The starting design is a nanobody modelled against a RelE/ParE family toxin from a type II toxin-antitoxin system of Streptosporangiales.

Target: MEQATEYLLGLATARSKRKRRQAFDVAILLEELGATGVLENPLQHRQLEGELWELKTTELRLPYYELMDAEHGRIARITHVFEKAKGKTAEGKIPRAHIRRGLAIIEEDRKC

Starting design: EVQLVESGGGLVQPGGSLRLSCAASGSITGYLEMAWYRQAPGKGRELVAGINLVGPTNYADSVKGRFTISRDNAKNTLYLQMNSLRPEDTAVYYCAFRPLGYIYFGGFGYWGQGTLVTVSS

Residues are numbered sequentially along each chain, not by an antibody scheme. The binder's CDR3 lies along a target strand, with Gly101, Ile103 and Phe105 making backbone hydrogen bonds to target Ile78, Ala76 and Arg74. CDR1 and CDR2 rest against neighbouring target helices. All structures and outcomes here are computed, not measured. Each design is compared with the working design, the best so far, which is initially the starting sequence.

The first change is Ile103Ala, in CDR3, where the isoleucine nestles against target Leu30, Leu33 and Ala76. This is predicted to weaken binding. Alanine keeps the backbone bond, but its side chain reaches only target Leu33. Reduced packing may contribute, though the contacts alone cannot establish the cause.

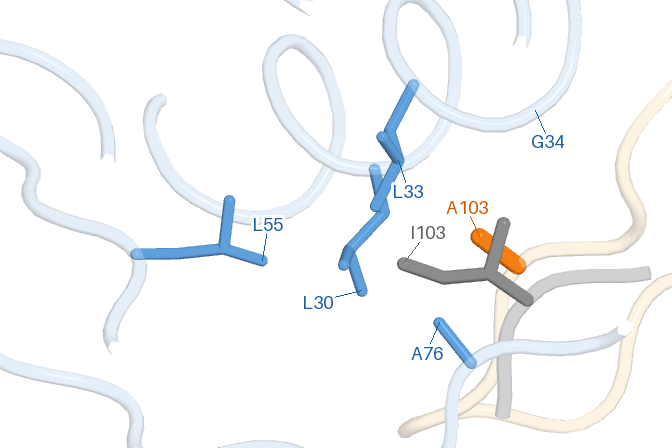
Ile103Ala near target Leu30, Leu33 and Ala76, with the old side chain gray, the new one orange and target residues blue. In every panel, a dashed line is a polar contact in that particular model; the description keeps to bonds found in a majority of the models.

Next, Tyr102Ile, Ile103Trp and Gly106Lys come together in CDR3. Tyr102 hydrogen-bonds to target Glu2 and Arg77, Ile103 lies by target Leu30 and Leu33, and Gly106 bonds to the backbone of target Gly34. The design is strongly disfavored by the calculation. It cannot be placed reliably on the target. Crowding by tryptophan or lysine is plausible, but no single change can be blamed.

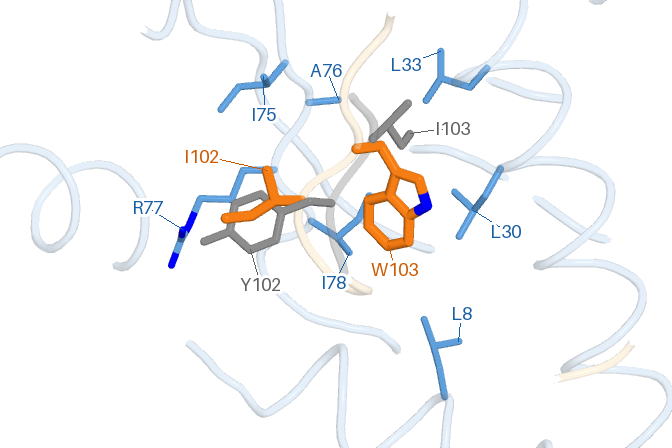
Tyr102Ile and Ile103Trp near target Leu30, Leu33, Ile75 and Arg77.

Leu53Thr alters a CDR2 residue that leans on Leu9 and Ala12 of the target's first helix. The modelled interaction gets weaker. Threonine only grazes target Leu9, probably because it is too short and polar to cover this greasy patch.

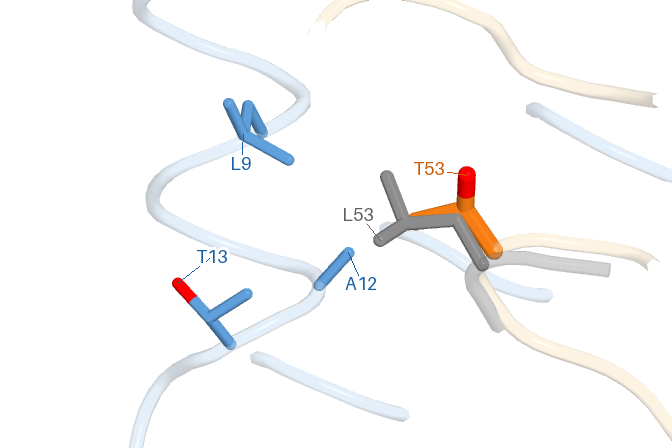
Leu53Thr beside target Leu9, Ala12 and Thr13.

Another CDR3 design combines Leu100Glu, Tyr102Phe and Gly107Ala. Leu100 sits against target Thr5, Leu8 and Leu9, Tyr102 bonds to target Glu2 and Arg77, and Gly107 brushes target Gly34. The result is far inferior by the score. With no trustworthy binding geometry, we can only suspect the charge placed beside target leucines, or the loss of tyrosine's hydroxyl.

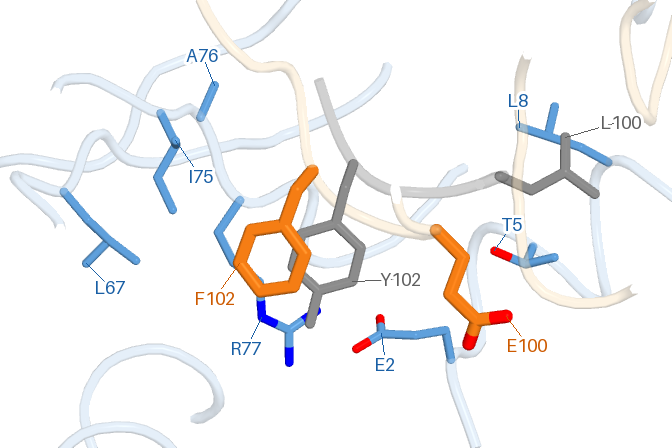
Leu100Glu and Tyr102Phe near target Glu2, Thr5, Leu8 and Arg77.

Val54Leu in CDR2 now joins Leu100Met and Gly109Leu in CDR3. Val54 touches target Ala12, Ala23 and Phe24, Leu100 covers the target's first helix, and the Gly109 backbone bonds to target His72. Together the changes are predicted to be harmful. The binder's placement is uncertain, so contacts offer no explanation, although all the new side chains are hydrophobic and shape may be the issue.

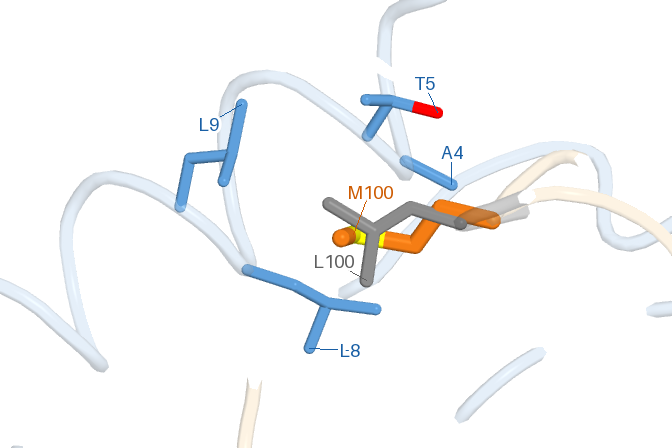
Leu100Met beside target Thr5, Leu8 and Leu9.

Gly109Asp changes only the glycine that bonds to target His72. The calculation disfavors it. Aspartate finds no lasting partner, and although binder Leu32 and Pro56 gain contacts, Val54 leaves target Ala12, and Leu100 loses target Leu9 and its bond to Thr5. A negative charge may be unwelcome near a target segment bearing Asp69 and Glu71.

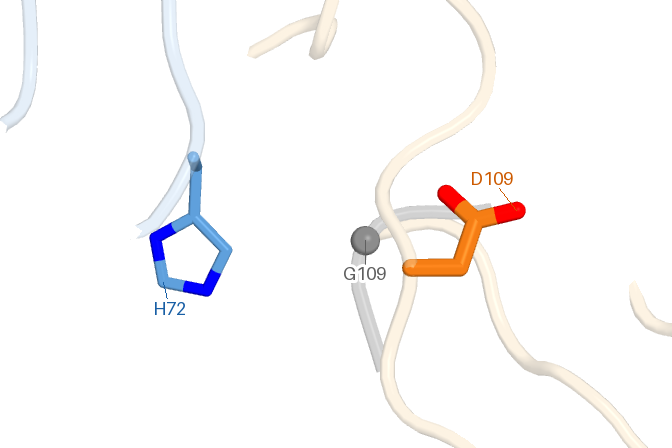
Gly109Asp near target His72.

Ile103Val trims the side chain lying against target Leu30, Leu33 and Ala76. This is predicted to be harmless, though no improvement, and the working design stays. Valine retains target Leu33 and the backbone bond to Ala76, while binder Tyr102 loses its bond to target Arg77. Isoleucine's full reach seems dispensable.

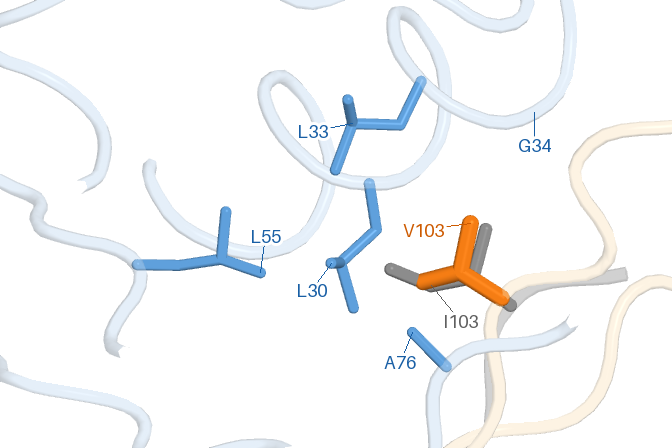
Ile103Val beside target Leu30, Leu33 and Ala76.

In CDR1, Gly30Tyr puts a ring where glycine just skims target Thr5. The modelled interaction is essentially unchanged. Tyrosine does settle against target Thr5 and Leu9, so added contact need not bring a predicted gain.

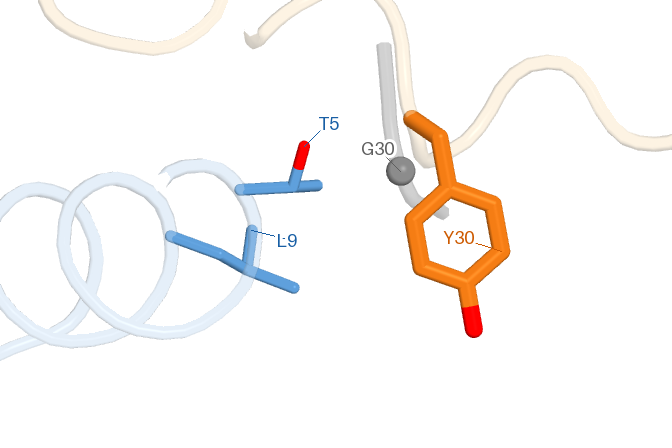
Gly30Tyr beside target Thr5 and Leu9.

Gly30Leu gives the same glycine, at the edge of target Thr5, an aliphatic side chain. The design is level by the score. Leucine meets target Thr5 and Leu9 only lightly. This position looks peripheral and tolerant, and neither replacement is kept.

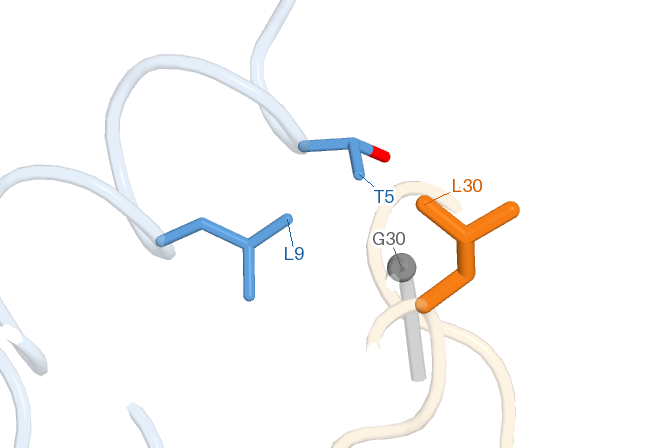
Gly30Leu beside target Thr5 and Leu9.

Ile103Gly removes altogether the side chain facing target Leu30, Leu33 and Ala76. Predicted binding stays about the same, and isoleucine remains in the working design. The backbone bond to target Ala76 survives while the loop adjusts: binder Tyr104 bonds to target Gly34, Gly106 switches to target Leu33, and Tyr110 meets target His72, though Tyr102 loses its bond to target Arg77. Glycine's flexibility may allow compensation that alanine does not. Size alone cannot explain this position.

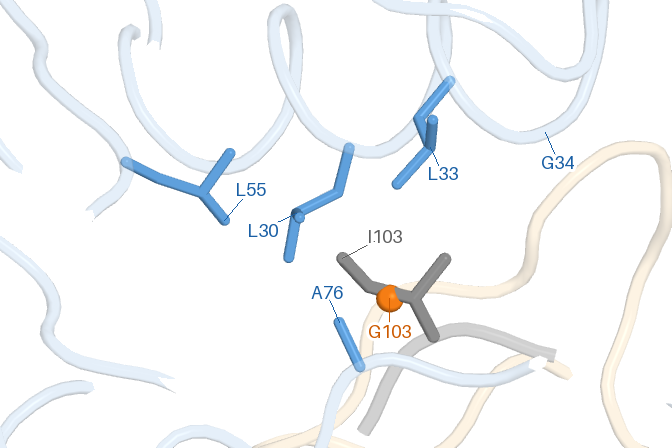
Ile103Gly near target Leu33, Gly34 and Ala76.

Phe105Tyr adds a hydroxyl to the CDR3 ring that rests among target Gly37, Arg74, Ile75 and Ala76. This is predicted to strengthen binding, and it becomes the working design. Tyrosine keeps the backbone bond to target Arg74, trades contact with Ile75 for Leu33, and hydrogen-bonds to target Glu66. Elsewhere, binder Leu100 loses its bond to target Thr5. The likely advantage is that the ring stays packed while its hydroxyl reaches a carboxylate.

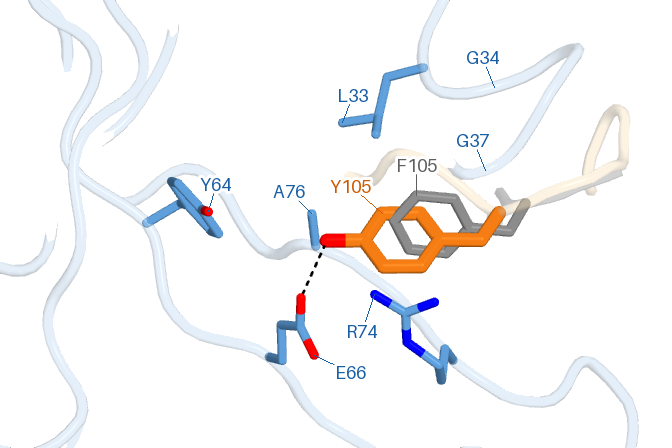
Phe105Tyr among target Leu33, Gly37, Glu66 and Arg74.

Tyr105Gly takes away that ring, which touches target Leu33, Gly37, Arg74 and Ala76 and bonds to Glu66. The modelled interaction gets much weaker. At this position only the backbone bond to target Arg74 is left. Unlike at binder position 103, the side chain here appears to be an anchor.

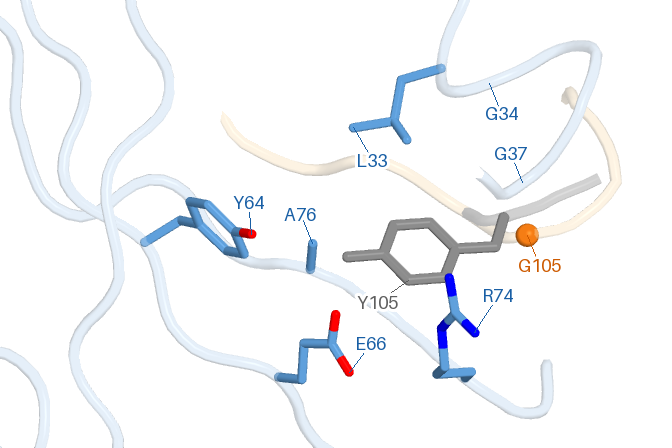
Tyr105Gly near target Leu33, Glu66, Arg74 and Ala76.

Leu100Ile, Ile103Val and Gly109Asn are then made together. The old residues contact, respectively, the target's first helix, its Leu30 and Leu33, and its His72. This design is inferior by the score. Ile100 misses target Leu9, Val103 preserves the existing contacts, and Asn109 scarcely reaches target His72. Binder Asn52 also loses a hydrogen bond to target Glu31. Since valine was tolerated earlier, the other changes are likelier causes.

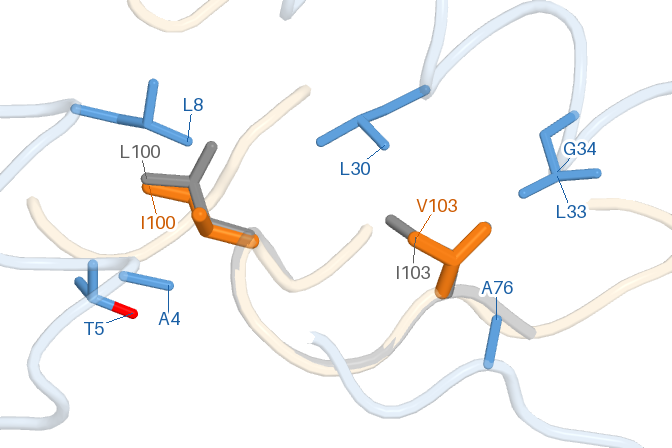
Leu100Ile and Ile103Val near target Thr5, Leu8, Leu30 and Leu33.

Leu100Phe, on its own, enlarges the side chain against target Thr5, Leu8 and Leu9. It is predicted to weaken binding. The ring reaches Thr5 and Leu8 but not Leu9, and binder Tyr105 loses its backbone bond to target Arg74. A rigid ring may fit poorly here, shifting the loop along the strand.

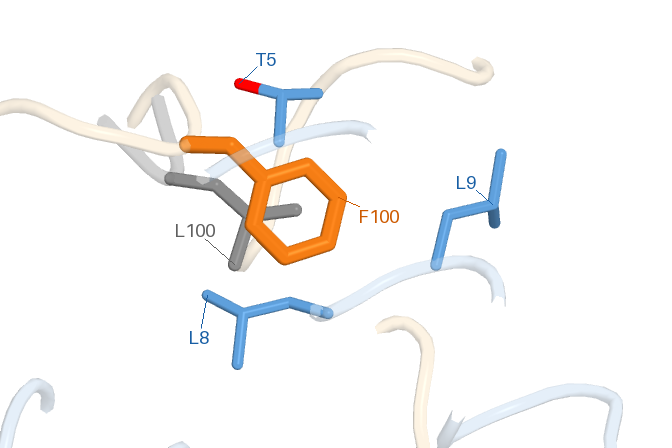
Leu100Phe beside target Thr5, Leu8 and Leu9.

The next design carries Leu32Phe, Leu100Gly and Tyr104Phe. Leu32, in CDR1, touches target Ala27, Leu30 and Glu31, Leu100 meets the target's first helix, and Tyr104 lies on target His72 and Ile75. The combination is disfavored by the calculation. Phe32 now contacts target Leu8, Ala23 and Ala27, Gly100 makes only faint contacts, and Phe104 keeps tyrosine's partners. Backbone bonds from binder Tyr105 to target Arg74 and from Gly107 to target Gly34 disappear. Emptying position 100 may be costly, but its effect is not isolated.

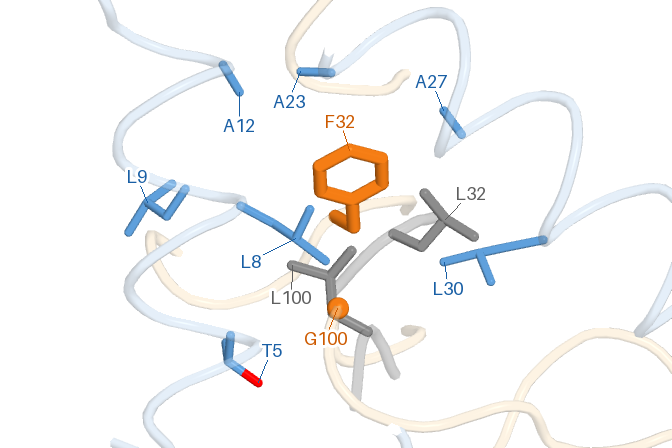
Leu32Phe and Leu100Gly near target Leu8, Ala23, Ala27 and Leu30.

Gly101Leu adds a side chain to a CDR3 residue whose contact is a backbone bond with target Ile78. The change is predicted to be helpful and joins the working design. Leucine keeps that bond and lies against target Glu2, Ala4 and Ile78, probably filling space that glycine leaves open. Binder Leu100 loses target Leu9 here too, so that loss alone is unlikely to explain the results at position 100.

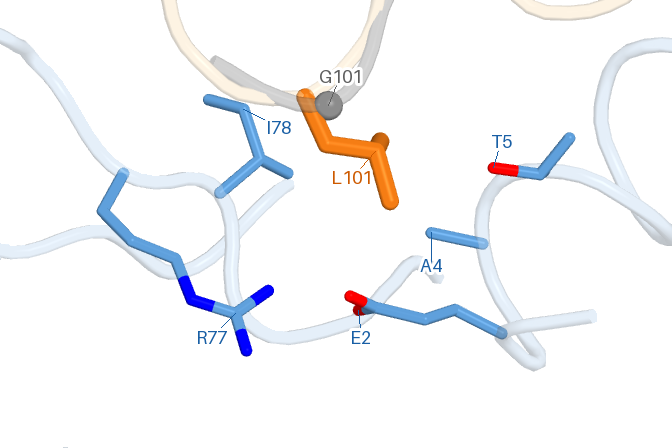
Gly101Leu among target Glu2, Ala4 and Ile78.

Asn52Tyr in CDR2 comes with Phe108Tyr and Gly109Arg in CDR3. Asn52 hydrogen-bonds to target Glu31, Phe108 has no consistent partner, and Gly109 bonds to target His72. The design is superior by the score, and all its changes are carried forward. Tyr108 rests on target His72 and binder Tyr104 reaches target Asp69, while Tyr52 and Arg109 make no persistent contact. Binder Glu33 also no longer sits close to the like charge of target Glu31. Added packing or better electrostatics could be responsible, but no individual change can be credited.

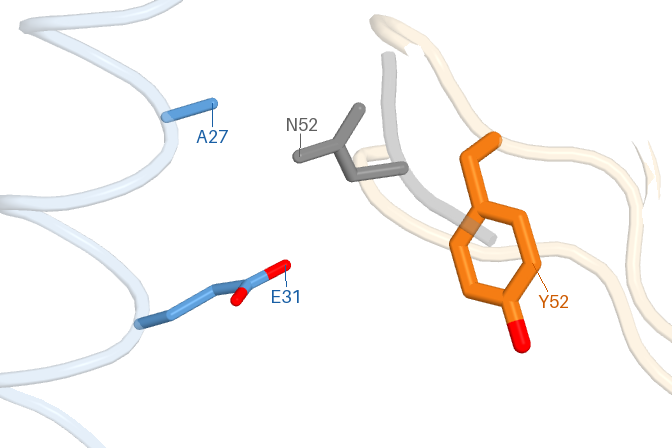
Asn52Tyr near target Ala27 and Glu31.

This last design is the best overall, carrying Asn52Tyr, Gly101Leu, Phe105Tyr, Phe108Tyr and Gly109Arg. It is far superior to the start by the score, and its interface is predicted with confidence.

Final design: EVQLVESGGGLVQPGGSLRLSCAASGSITGYLEMAWYRQAPGKGRELVAGIYLVGPTNYADSVKGRFTISRDNAKNTLYLQMNSLRPEDTAVYYCAFRPLLYIYYGGYRYWGQGTLVTVSS

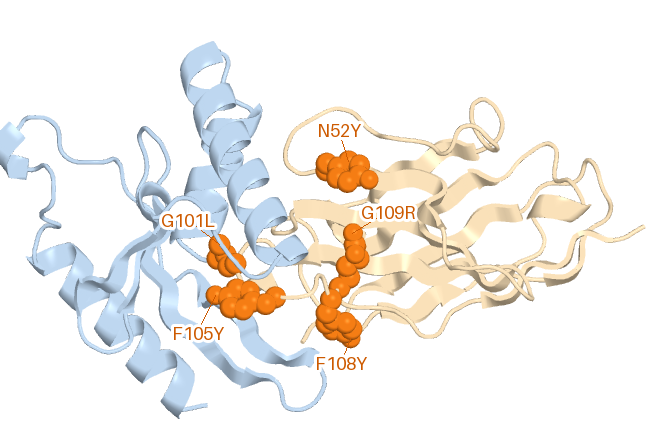
The whole final complex, with the target pale blue, the binder pale orange and side chains that differ from the start as orange spheres.

Against this target, the predictions favor a CDR3 whose backbone pairs with target Ile78, Ala76 and Arg74, with binder glycines 106 and 107 close to target Gly34. The clearest side-chain preferences are tyrosine at binder position 105, packed and bonded to target Glu66, and leucine at 101, covering target Ala4 and Ile78. They also favor retaining binder Leu100 and Leu53 against the target's first helix. Aromatic residues at binder positions 102, 104 and 108 cover the surface around target Ile75 and His72, though none is tested alone. Binder position 30 is permissive, and 103 accepts valine or glycine without gain. The calculation argues against stripping the ring from 105, and against phenylalanine at 100, threonine at 53, alanine at 103 and aspartate at 109.